Point edits in a minibinder against an Actinomycetes adhesin

The target was an adhesin from Actinomycetes, possibly a single domain of it.

Target sequence: MHAEGRFGDCALDMASGQVRLDHVTALRGRLRAGEVTVGRLAGSARIDGGAAGVRIGEAEGIVRYTGSTGKVWIGHAWSDVDLGGASGGFDIDRADGSVTAKAGACPIRVGRMSRGKADLANASGGIEIGISEGTAARVDAESTKGRVRDSLPAQDGPGGFDDEVEVYARTRLDDIVIHPAAG

Starting binder sequence: SDDNFSEDMIEQGKQAAEKLKNEAGKKNGKEYEFTEEQLRELTYAILRGIKNGDFSEFDELFDKYIQ

A model of the two together, with the target as the first chain:
Amino acid sequence: MHAEGRFGDCALDMASGQVRLDHVTALRGRLRAGEVTVGRLAGSARIDGGAAGVRIGEAEGIVRYTGSTGKVWIGHAWSDVDLGGASGGFDIDRADGSVTAKAGACPIRVGRMSRGKADLANASGGIEIGISEGTAARVDAESTKGRVRDSLPAQDGPGGFDDEVEVYARTRLDDIVIHPAAG
Amino acid sequence: SDDNFSEDMIEQGKQAAEKLKNEAGKKNGKEYEFTEEQLRELTYAILRGIKNGDFSEFDELFDKYIQ
Repeated sequence: MHAEGRFGDCALDMASGQVRLDHVTALRGRLRAGEVTVGRLAGSARIDGGAAGVRIGEAEGIVRYTGSTGKVWIGHAWSDVDLGGASGGFDIDRADGSVTAKAGACPIRVGRMSRGKADLANASGGIEIGISEGTAARVDAESTKGRVRDSLPAQDGPGGFDDEVEVYARTRLDDIVIHPAAG
Repeated sequence: SDDNFSEDMIEQGKQAAEKLKNEAGKKNGKEYEFTEEQLRELTYAILRGIKNGDFSEFDELFDKYIQ
């Protein structure tokens, strides 16, 4: 199934296919396979994704996704993101809100985070998070069998910064990489 | 009930558990095998972890079975 265009509130229940929504006010999805692409999500999304992939260019509202093997990509998340999956992959290029991602064999990447809390955990696939330059960060990261590579300058202070990120990251088999990110 | 997962989710949970087994084997230099009961336990622990946002049950079982 293929659909394109601009939509208000959208509810999808589909077994497979490809759907492209250029603009959506709110999205509720129960998907099994295939892919949903959203150009701009003006409000919230709640997706039971199964094996379906989801791509969102710009997410202004809260995104909640639960799947099994589906992959999620978000270009820019202005608000909170909550992702769960067994073995897909989670990739957020830019986050300006809190990110929760919990997974099994599922890589988790946040390319640039500017504010909020990152609560990231998987068993394998690794975790990468970039912290916007000029943003204070507190990091609590552990890997059971891999390494934590934290290249941020140490910053510690109760001292009134409005732009700060808290990172809680756990993986079992692979590495956690925390780095500065431009912009 | 705890058993409200679809057949597709259960199969994909099994694939995730097998993938994790194989990755742990490569990391540890061993070949692991799960019994059918162990695989079922791990599969449901993954699915409950996704549903509840808490993988502690899975972690305990995986540690138990991956030495």

All structures and binding outcomes here were computed, and none rests on an experimental measurement.

Variant 1. E23L and A24G in binder helix 1, with F55I in helix 3, were predicted to weaken binding relative to the starting design, which served as the first reference. The edits removed a charge, a methyl group and an aromatic ring, respectively. Neither design could be placed reliably on the target, so no contact explained the loss.

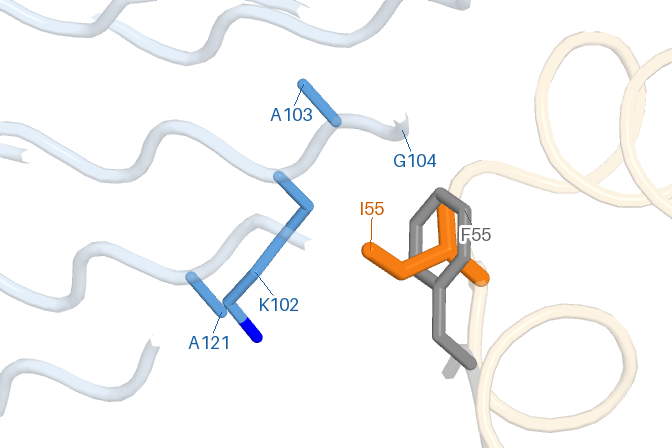
Binder edit F55I near target K102, A103, G104 and A121, with the old side chain in gray, the new one in orange and target residues in blue. These views use one predicted model apiece and draw its polar contacts as dashes; the text follows the consensus of the predictions, so the two can differ.

Variant 2. K27F, I50Y and D59N, in helices 1, 2 and 3 respectively, together weakened predicted binding. The binder lost two charges and gained two aromatic rings. Its placement stayed uncertain, and the effect could not be assigned to any one edit.

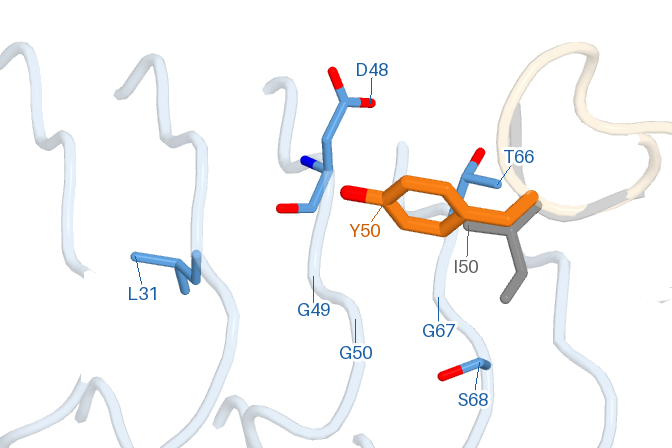
I50Y with target L31, D48, G49, G50, T66, G67 and S68, the old binder superimposed on the new pose.

Variant 3. On its own, I50Y in helix 2 was predicted to weaken binding. Tyrosine is larger and more polar than isoleucine, and either property may have been unfavorable, but there was no dependable pose in which to check.

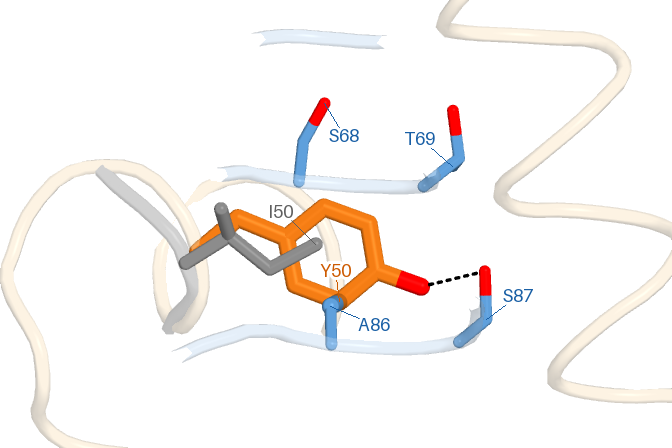
I50Y with target S68, T69, A86 and S87, the old binder overlaid on the new pose.

Variant 4. K27R in helix 1 was combined with F55R and D63F in helix 3, and predicted binding weakened. The first edit kept a positive charge, the second put one in place of a ring, and the third swapped an acid for a ring. With neither binder settled on the target, the cause remained open.

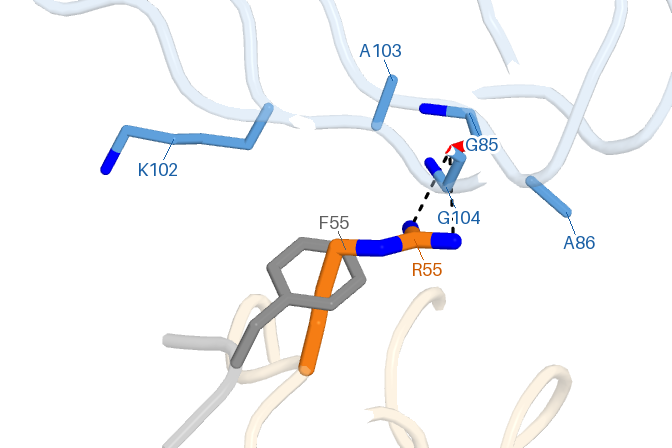
F55R beside target G85, A86, K102, A103 and G104.

Variant 5. A16G in helix 1 gave weaker predicted binding. Glycine makes a backbone more flexible and may have destabilized the helix, although no reliable contacts were available before or after the edit.

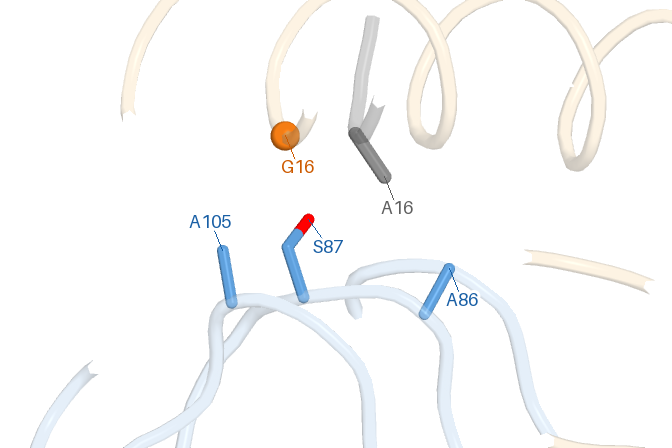
A16G beside target A86, S87 and A105.

Variant 6. Q12H and N28Q in helix 1, together with I50F in helix 2, were predicted to weaken binding. Once more an aromatic residue at binder position 50 accompanied a loss, but the other edits and the uncertain pose prevented a firm attribution. The starting design remained the reference.

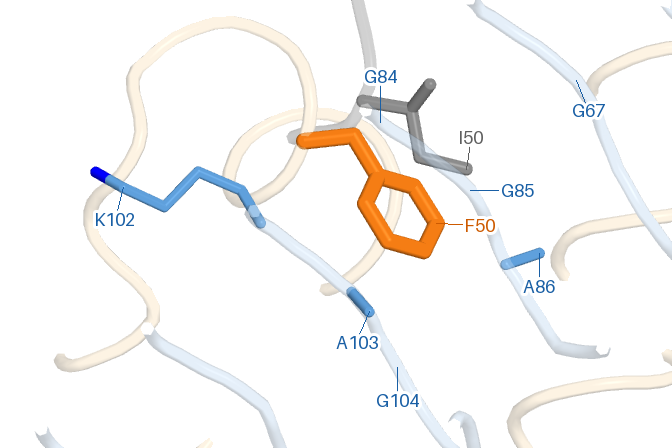
I50F among target G67, G84, G85, A86, K102, A103 and G104.

Variant 7. Q12H and L20V in helix 1, together with I46L in helix 2, were predicted to strengthen binding. Unlike the reference, this binder took up a well-defined position on the target. Its H12 hydrogen-bonded to target S68 and lay against S68 and T69. Binder V20 rested on target A105, A123 and L173, while binder L46 covered target G104.

Glycine and alanine leave a surface with little relief, so modest changes in aliphatic shape may have let the helices lie closer. No edit was isolated, and Q12H had also appeared in variant 6, so the gain belonged to the set. All three were carried forward in the new reference.

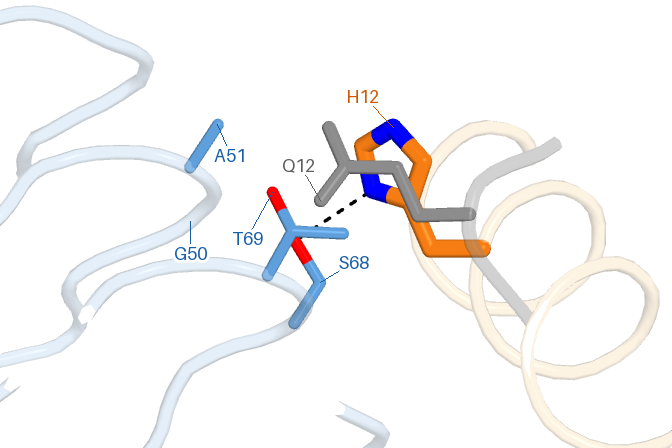
Q12H beside target G50, A51, S68 and T69.

Variant 8. With L46F in helix 2, predicted binding weakened. The leucine had lain against target G104, whereas the phenylalanine variant had no reliable placement. A contact over glycine brings a side chain close to the target backbone, where a rigid ring probably fitted less easily.

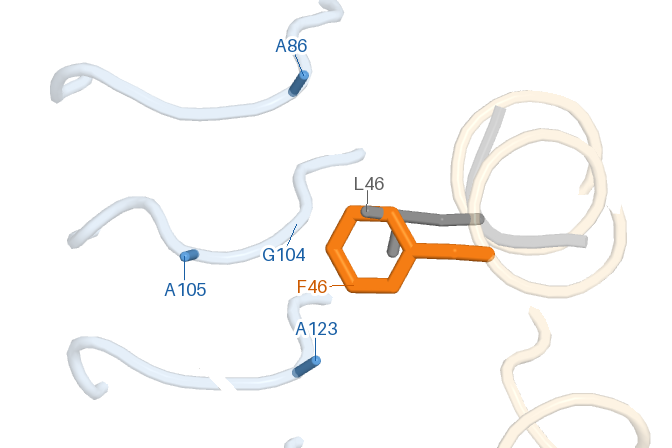
L46F near target A86, G104, A105 and A123.

Variant 9. H12N, I50L and F62Y, in helices 1, 2 and 3 respectively, were predicted to weaken binding greatly. In the reference, binder H12 had engaged target S68 and T69, binder I50 had covered target G84, G85, A86 and A103, and binder F62 had leaned on target R172. The variant lost its defined pose. Each edit was fairly conservative, but disturbing these separate patches at once may have compounded the cost.

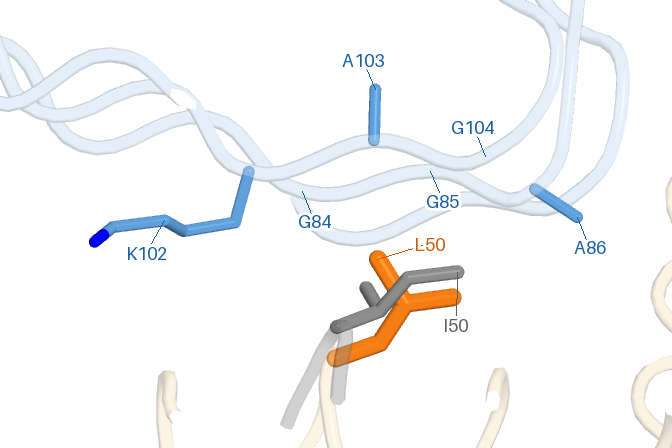
I50L with target G84, G85, A86, K102, A103 and G104, the variant superimposed on the earlier design's pose.

Variant 10. D63E in helix 3 was predicted to weaken binding. Binder D63 had formed a salt bridge with target R172, and the longer glutamate paired with target K145 instead. Since the charge was unchanged, the result suggested that reach and choice of partner mattered.

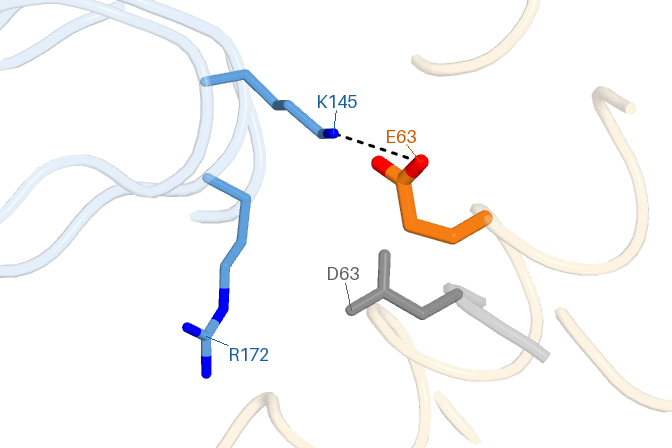
D63E with target K145 and R172.

Variant 11. L46N in helix 2 sharply weakened predicted binding. The leucine contact on target G104 gave way to an uncertain pose. Asparagine is polar and a poorer helix former, so it may have suited neither the surface nor the helix. Together with L46F, this pointed to a preference for a medium-sized aliphatic side chain.

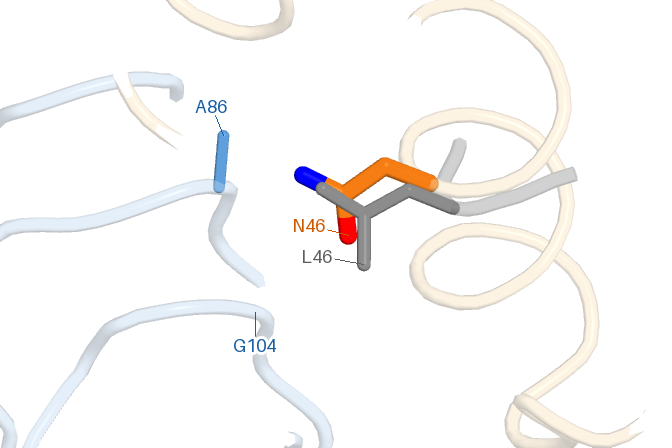
L46N next to target A86 and G104.

Variant 12. After I50D in helix 2, predicted binding was far weaker. Isoleucine had covered target G84, G85, A86 and A103, and with aspartate the binder could no longer be positioned with confidence. Those target residues offer no countercharge, so burying a carboxylate against them was probably costly.

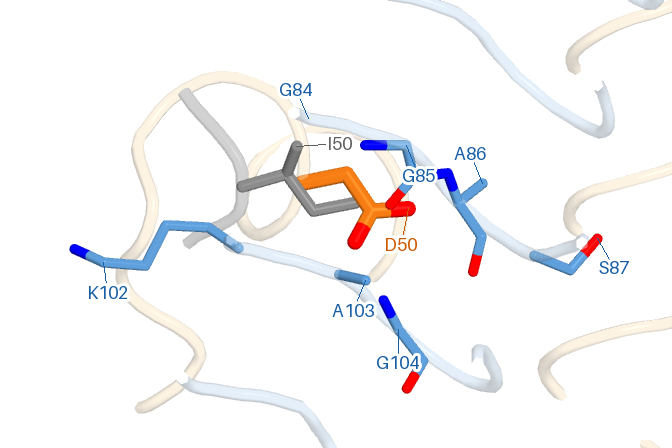
I50D among target G84, G85, A86, S87, K102, A103 and G104.

Variant 13. I50K put the opposite charge at the same helix 2 position and was predicted to weaken binding greatly. Again the isoleucine contacts on the target's glycine and alanine patch were replaced by an unresolved pose. Large losses with both signs suggested that the patch disfavored buried charge in general.

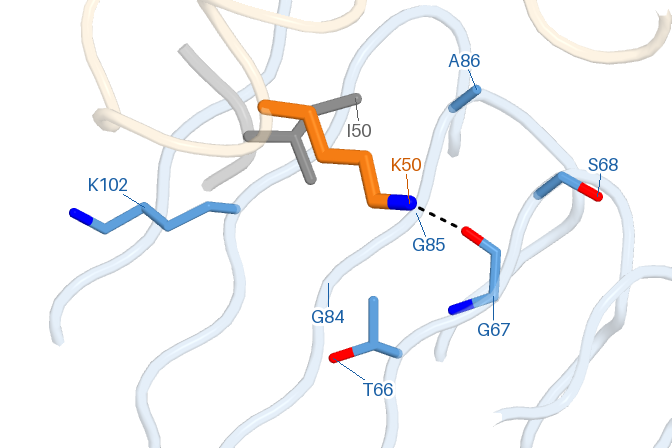
I50K among target T66, G67, S68, G84, G85, A86 and K102.

Variant 14. F62Y in helix 3, this time alone, weakened predicted binding. Both rings rested against target R172, so the contacts did not explain the difference. The added hydroxyl may have lost some hydration without finding a partner.

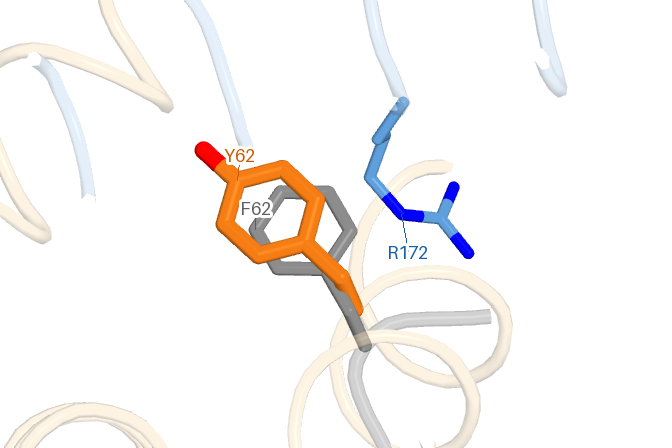
F62Y beside target R172.

Variant 15. I50V in helix 2 was predicted to weaken binding. Valine still touched target G84, G85 and A103 but no longer reached A86, and the salt bridge between binder K27 and target D174 also disappeared. Keeping a branched, nonpolar side chain probably made this less costly than introducing a charge, while the missing carbon may have shifted how the binder sat.

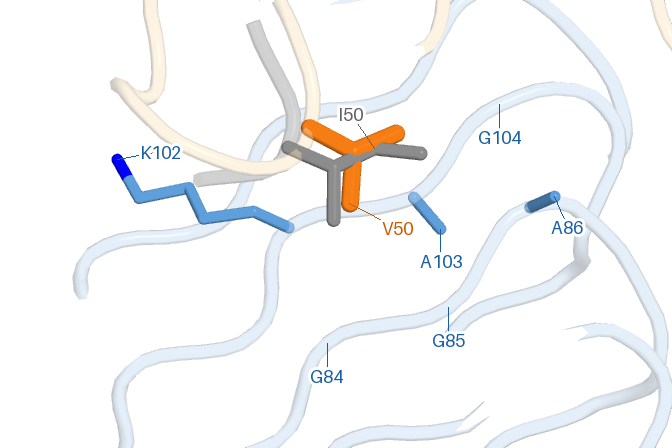
I50V among target G84, G85, A86, K102, A103 and G104.

Variant 16. G49L in helix 2 was predicted to strengthen binding greatly. Glycine had made no consistent contact, and leucine only grazed target K102, A103, A121, N122 and A123. Elsewhere, binder F55 left target A103 and settled against target R170, T171 and R172.

The leucine's light contacts alone seemed too small to account for the gain. It may have stabilized helix 2, encouraged the repacking of binder F55, or both. G49L was kept, and this variant became the reference.

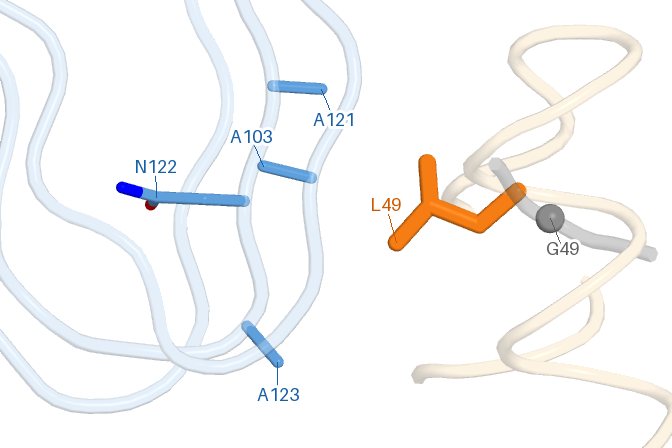
G49L near target A103, A121, N122 and A123.

Variant 17. With I66T near the end of helix 3, predicted binding strengthened. Isoleucine had had no lasting contact with the target, and threonine merely brushed target R172. In helix 1, binder D8 gained a hydrogen bond to target S68. A smaller, polar residue may have suited the interface edge, but the contacts did not show how the two changes were linked. The edit was carried forward.

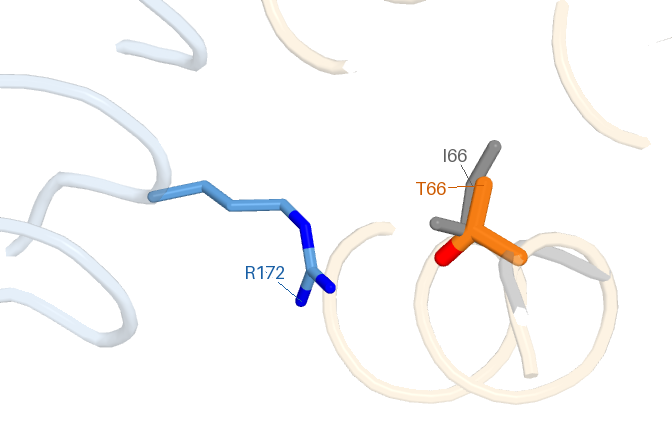
I66T beside target R172.

Variant 17 was the best design overall. It carried Q12H, L20V, I46L, G49L and I66T, had a confidently modelled interface, and was predicted to bind far more strongly than the starting design.

Final binder sequence: SDDNFSEDMIEHGKQAAEKVKNEAGKKNGKEYEFTEEQLRELTYALLRLIKNGDFSEFDELFDKYTQ

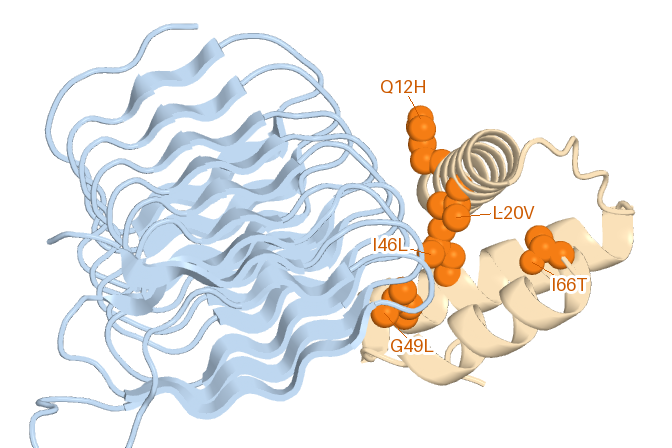
The whole final complex, with the target in pale blue, the binder in pale orange and side chains that differ from the start as orange spheres.

Against this target, the predictions favored aliphatic side chains of the right size over a surface rich in glycine and alanine. The best-tested were binder I50, on target G84, G85, A86 and A103, and binder L46, on target G104. Small nonpolar residues in helix 1 extended this layer, with binder A16 on target A86, binder V20 on target A105, A123 and L173, and binder A24 on target L173. At binder position 49, leucine was much preferred to glycine despite little direct contact.

In helix 3, the favored design gathered rings and short acids around target R172: binder F55 and F62 lay against it, and binder D59 and D63 formed salt bridges with it. Binder F58 covered target A123, and threonine was preferred to isoleucine at binder position 66. Polar residues in helix 1 completed the interface. Binder D8 and E23 hydrogen-bonded to target S68 and S124 respectively, and binder K27 paired with target D174, although binder E23 also sat near that like charge. Binder H12 still rested on target S68 and T69, without its earlier hydrogen bond.

The predictions argued most strongly against charge at binder position 50 and asparagine at 46. They also disfavored tyrosine or valine at 50, phenylalanine at 46, an added ring hydroxyl at 62 and a longer acid at 63.